The target is a DUF982 domain-containing protein from the Rhizobium/Agrobacterium group: MHPNEIPKPTEIEWQPVMVTFPDGRVHKICGPLEAFEVLSCEPEDKLYLNAKLCCRLAMERKMSADKARLAFIAATLERMLKVV

The starting antibody Fv, numbered sequentially along its heavy (HC) and light (LC) chains: VH: QVQLTESGPGLVAPSQSLSITCTVSGFSMTDLILHWVRQPPGKGLEWLVVIFFAGRKFYNSALKSRLSISKDNSKSQVFLKMNSLQTDDTAMYYCARLASMQYWGQGTTLTVSS VL: DIELTQSPATLSVTPGDSVSLSCRASQSVSNKLHWYQQKSHESPRLLIKYTSYSVSGIPSRFSGSGSGTDFTLSINSVETEDFGMYFCQQSRYAPATFGGGTKLEIK

All structures and binding outcomes here are computed predictions, untested by experiment.

## Variant 1

The edits are HC A54I, HC F58D, HC R97D and LC Y53R. On the target, HC A54 touches E60, HC F58 covers K8 and P9, HC R97 grazes S40, and LC Y53 lies against H27 and K28, hydrogen-bonding to the K28 backbone.

The predicted effect is neutral, so the starting design remains the incumbent. HC I54 also reaches target I6 and P9, and LC R53 forms a salt bridge with target E34, but neither aspartate holds a contact. Gains and losses may cancel.

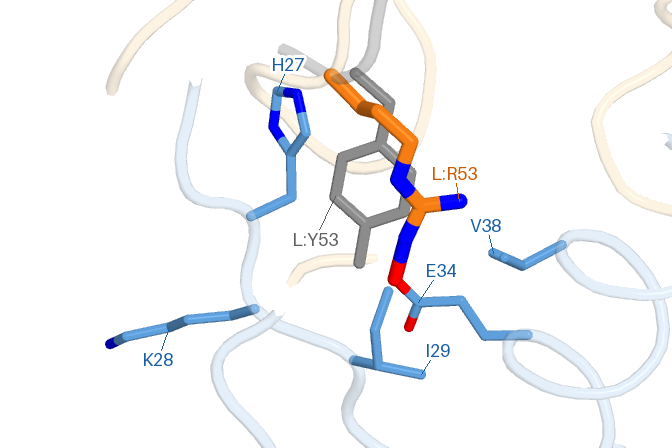
LC Y53R near target H27, K28 and E34, with the old side chain gray, the new one orange and target residues blue. Dashes in these pictures mark polar contacts in a single prediction; the text goes by what most predictions agree on, which may be fewer bonds.

## Variant 2

HC L98M replaces a leucine resting on target E37 and S40, and LC K32R a lysine against target T10.

The pair is predicted to diminish binding. LC R32 bonds to target E13 and the I12 backbone, while HC M98 keeps only E37. The new polar contacts apparently fail to repay the lost packing.

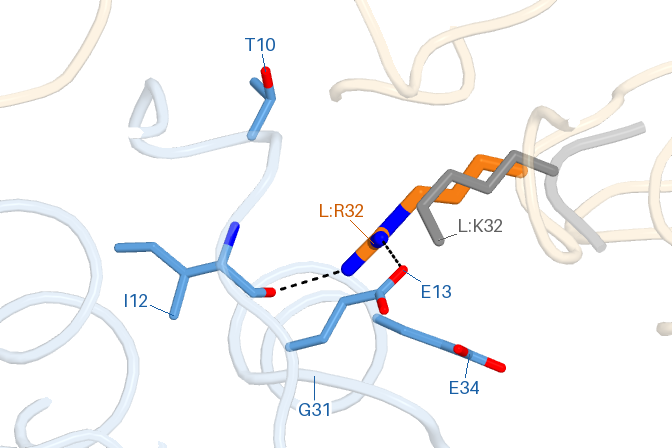
LC K32R near target T10, I12 and E13.

## Variant 3

HC D31S, I33V and A54I come together. HC D31 forms salt bridges with target K52 and R56, and both it and HC I33 touch target F36. HC A54 meets target E60.

This is expected to be a much weaker binder, and no reliable pose emerges. Since HC A54I was tolerated in variant 1, suspicion falls on the CDR-H1 edits, especially the lost negative charge.

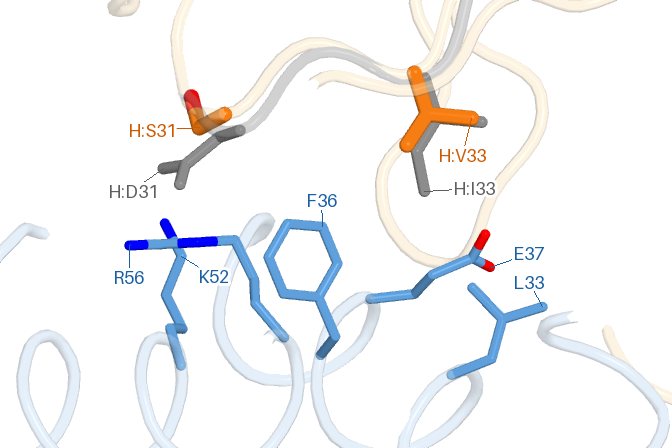
HC D31S and I33V, overlaid on the incumbent's pose, near target F36, K52 and R56.

## Variant 4

The edits are HC F52V, LC Y50D and LC S91G. HC F52 sits on target P9, LC Y50 lies against target E34 and hydrogen-bonds to E37, and LC S91 brushes target T10.

The predicted effect is strongly negative, and the pose moves. HC V52 and LC G91 make no lasting contact, and LC D50 puts a negative charge beside target E34. Repulsion and the removal of two rings are both plausible causes.

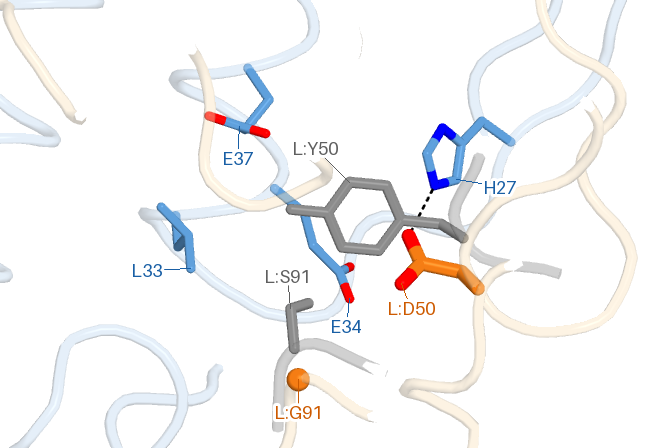
LC Y50D and S91G near target E34 and E37.

## Variant 5

HC R56E removes an arginine that touches target I6 and hydrogen-bonds to the I6 and P7 backbone. LC Y53M replaces the ring on target H27 and K28.

Predicted binding is essentially unchanged. HC E56 only skims target P9, while LC M53 meets target H27, E34 and V38. The old hydrogen bonds seem dispensable, unless the methionine compensates.

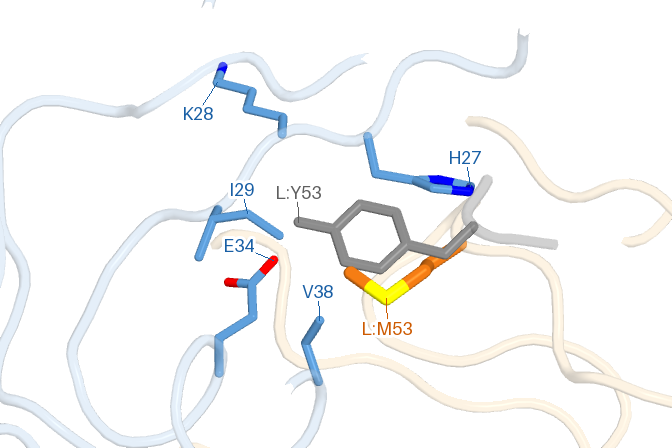
LC Y53M near target H27, E34 and V38.

## Variant 6

HC I33L, HC F52W and LC N31Q alter residues that touch target F36, P9 and, faintly, E34, respectively.

The combination is predicted to boost binding and becomes the incumbent. HC W52 spans target P9, T10, L33 and M59, LC Q31 hydrogen-bonds to target E34, and HC L33 makes only light contact. The larger ring probably fills a mostly nonpolar patch better, though no edit is tested alone.

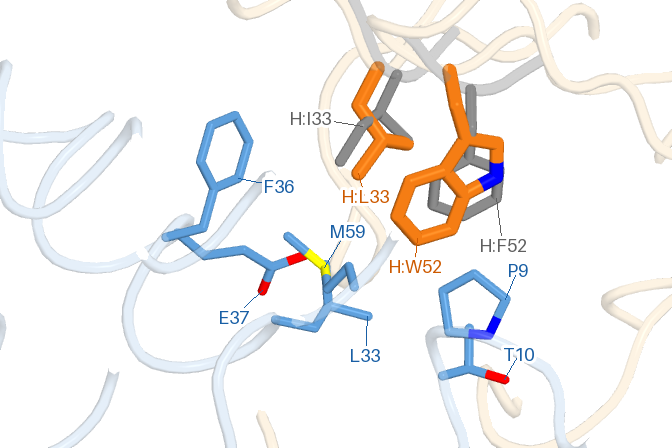
HC F52W and I33L near target P9, T10, L33, F36 and M59.

## Variant 7

HC R56I removes a positive charge now close to target R61, and HC F58L replaces a ring on target K8.

The predicted effect is negative. HC I56 finds no steady partner and HC L58 scarcely reaches K8. Lost packing is an incomplete explanation, since both positions gave up contacts in earlier neutral variants.

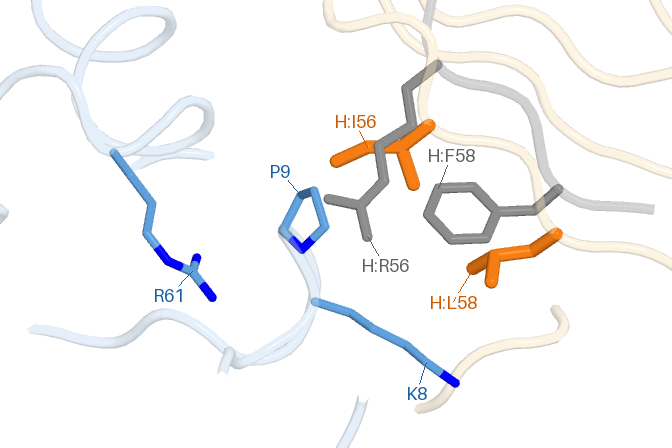
HC R56I and F58L near target K8, P9 and R61.

## Variant 8

HC F53Y adds a hydroxyl to the ring lying on target R56, M59 and E60. LC Y50V removes the tyrosine serving target E34 and E37.

Binding is predicted to diminish sharply, with no trustworthy pose. The hydroxyl may crowd a snug site, and valine cannot supply the hydrogen bond to E37. Either could be responsible.

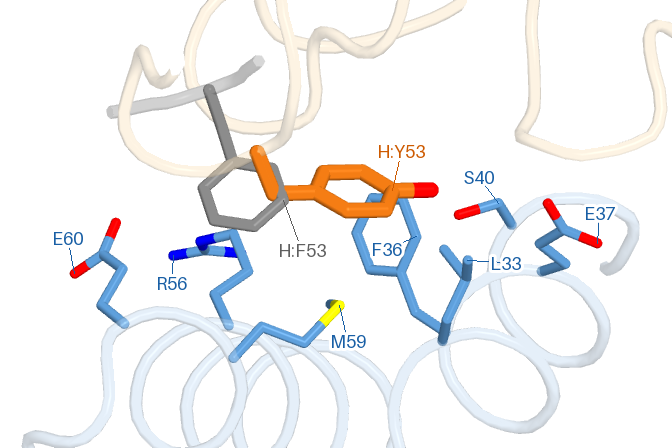
HC F53Y, overlaid on the incumbent's pose, near target R56, M59 and E60.

## Variant 9

The edits are HC F58Q, HC Y103W, LC Y53E and LC S54W. HC F58 touches target K8, and HC Y103 target C41. LC Y53 covers target H27 and K28, and the LC S54 backbone hydrogen-bonds to target R25 and H27.

A much weaker binder is expected, with a shifted pose. HC W103 retains C41 and HC Q58 grazes K8. LC E53 keeps only the K28 backbone bond, and LC W54 leans on R25 without its former hydrogen bonds. Loosening the hold on this target strand may contribute.

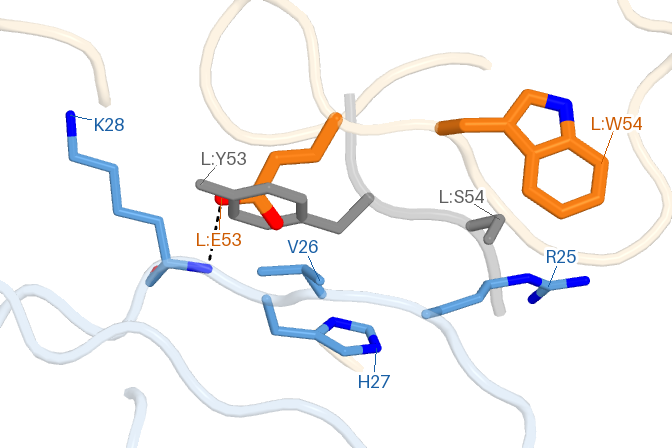
LC Y53E and S54W near target R25, H27 and K28.

## Variant 10

This variant combines HC T30L, HC F58Y, LC Y53M and LC A94F. The HC T30 backbone bonds to target R56, HC F58 touches target K8, LC Y53 covers target H27 and K28, and LC A94 has no stable contact.

The set is predicted to be neutral. HC L30 and Y58 preserve their contacts, LC M53 keeps only H27, and LC F94 reaches target T10. A bond made through the backbone probably leaves HC position 30 free to vary.

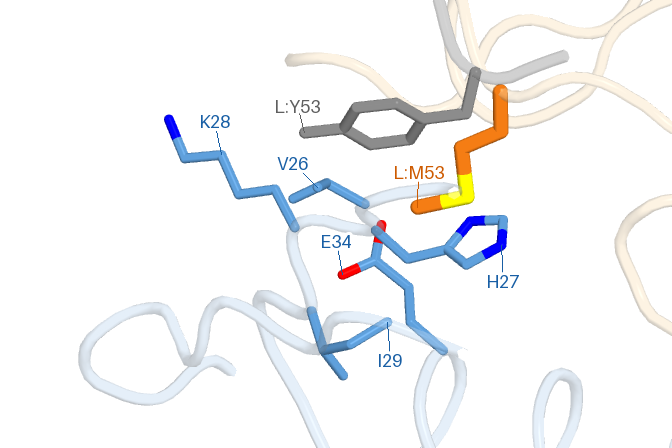
LC Y53M near target H27 and K28.

## Variant 11

The edits are HC T30A with LC Y53Q, V55L and A94D. HC T30 and LC Y53 hold the contacts just described, LC V55 brushes target R25, and LC A94 is unengaged.

The predicted effect is positive, making this the incumbent. LC Q53 keeps the H27 packing and K28 backbone bond and adds a hydrogen bond to H27. HC A30 and LC L55 behave like their predecessors, and LC D94 just reaches target K8. The amide's extra bond is a plausible, but not isolated, contributor.

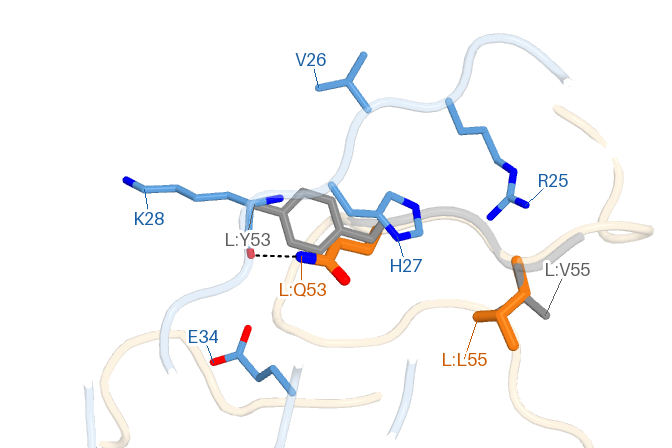
LC Y53Q and V55L near target R25, H27 and K28.

## Variant 12

HC F53D accompanies LC S54N, L55Y and R92M. HC F53 rests on target R56, M59 and E60. LC S54 bonds through its backbone to target R25 and H27, as LC R92 does to T10, and LC L55 skims R25.

These edits are predicted to be highly deleterious, and the complex cannot be placed with confidence. Aspartate would sacrifice the ring's packing and bring a like charge toward target E60, although the LC edits may share the blame.

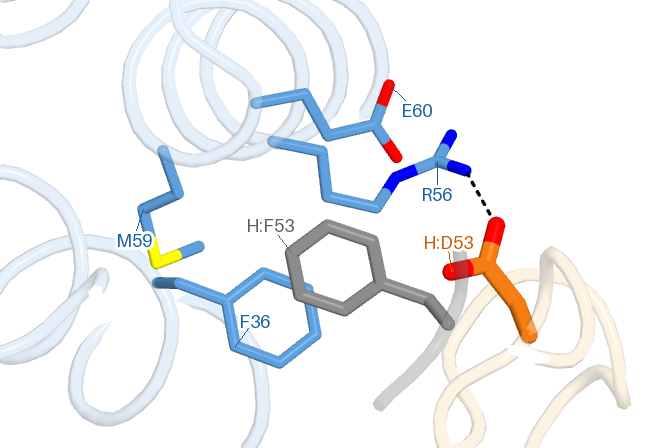
HC F53D near target R56, M59 and E60.

## Variant 13

The edits are HC L33I, HC S100R and LC R92Y. HC L33 grazes target L33, HC S100 bonds to target E37 through both backbone and side chain, and the LC R92 backbone bonds to target T10.

Predicted binding falls steeply. HC R100 reaches target F21 and H27 but loses the side-chain bond to E37, and HC L98 leaves target F36 and E37. LC Y92 loses the T10 bond, while HC I33 changes little. Arginine may be too bulky here despite its complementary charge.

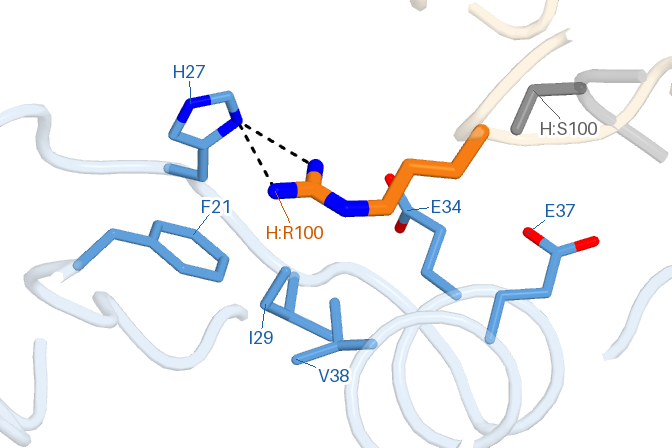
HC S100R near target F21, H27 and E37.

## Variant 14

HC R56K, HC S100G and LC S56P come together. HC R56 skims target P9, HC S100 holds target E37, and LC S56 brushes target D23 and R25.

This is expected to be a weaker binder. LC P56 settles against R25, but HC K56 has no steady contact and HC G100 loses both E37 bonds. As in variant 13, losing the serine hydroxyl is a likely cost.

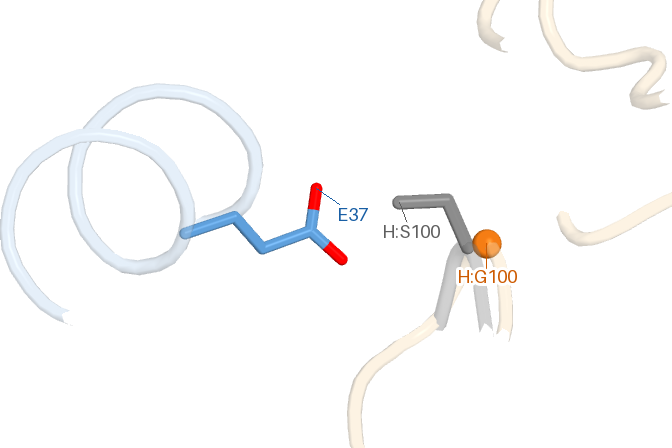
HC S100G beside target E37.

## Variant 15

LC P95A and A96F change two CDR-L3 residues without lasting target contacts.

The pair is predicted to be beneficial and becomes the incumbent. LC A95 remains unengaged and LC F96 only grazes target T10, so their contacts do not explain the gain. A change in loop shape is possible, as LC D94 now forms a salt bridge with target K8.

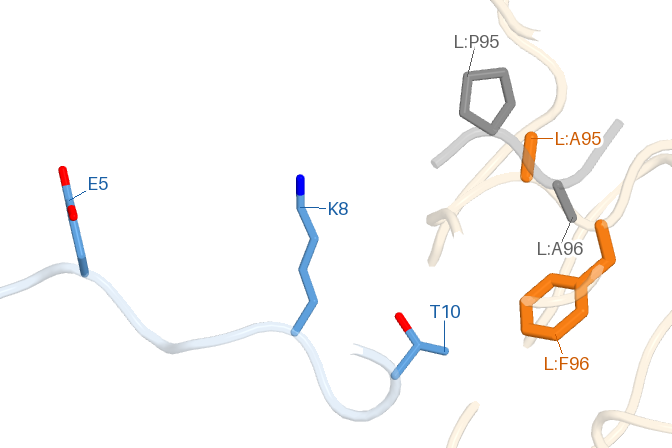
LC P95A and A96F near target K8 and T10.

## What the target wants

The best design is variant 15, which accumulates the edits of variants 6, 11 and 15 and is expected to bind far more strongly than the start: VH: QVQLTESGPGLVAPSQSLSITCTVSGFSMADLLLHWVRQPPGKGLEWLVVIWFAGRKFYNSALKSRLSISKDNSKSQVFLKMNSLQTDDTAMYYCARLASMQYWGQGTTLTVSS VL: DIELTQSPATLSVTPGDSVSLSCRASQSVSQKLHWYQQKSHESPRLLIKYTSQSLSGIPSRFSGSGSGTDFTLSINSVETEDFGMYFCQQSRYDAFTFGGGTKLEIK

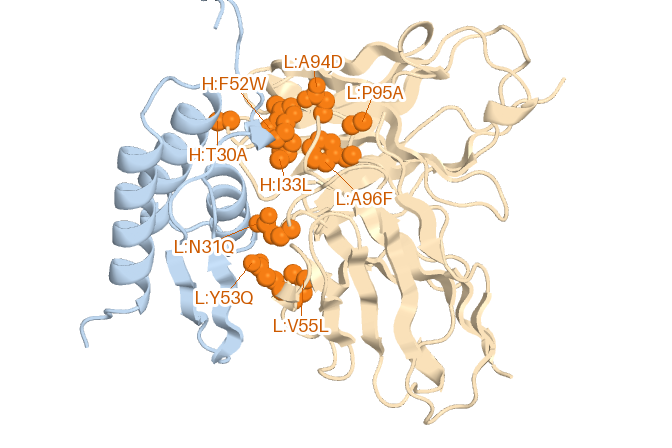
The final complex, with the target pale blue, the binder pale orange and side chains that differ from the start as orange spheres.

The predictions favor aromatic packing at HC W52, over target P9, T10 and L33, and at HC F53, against target R56, M59 and E60. Target E37 is best served by hydroxyls from HC S100 and LC Y50, with HC L98 packed alongside. Amides suit LC 31 and 53, which bond to target E34 and H27, while the LC S54 backbone holds target R25 and H27. Complementary charges complete the modelled interface: HC D31 with target K52 and R56, LC D94 with K8, and LC K32 with E13.

HC 30 and LC 53 accept several side chains, and CDR-L3 residues with little contact are worth varying. The predictions disfavor acidic residues at LC 50 or HC 53, a smaller side chain at HC 52, and replacing HC D31, F53, S100 or LC Y50. Because edits always came in groups, each of these preferences remains an inference.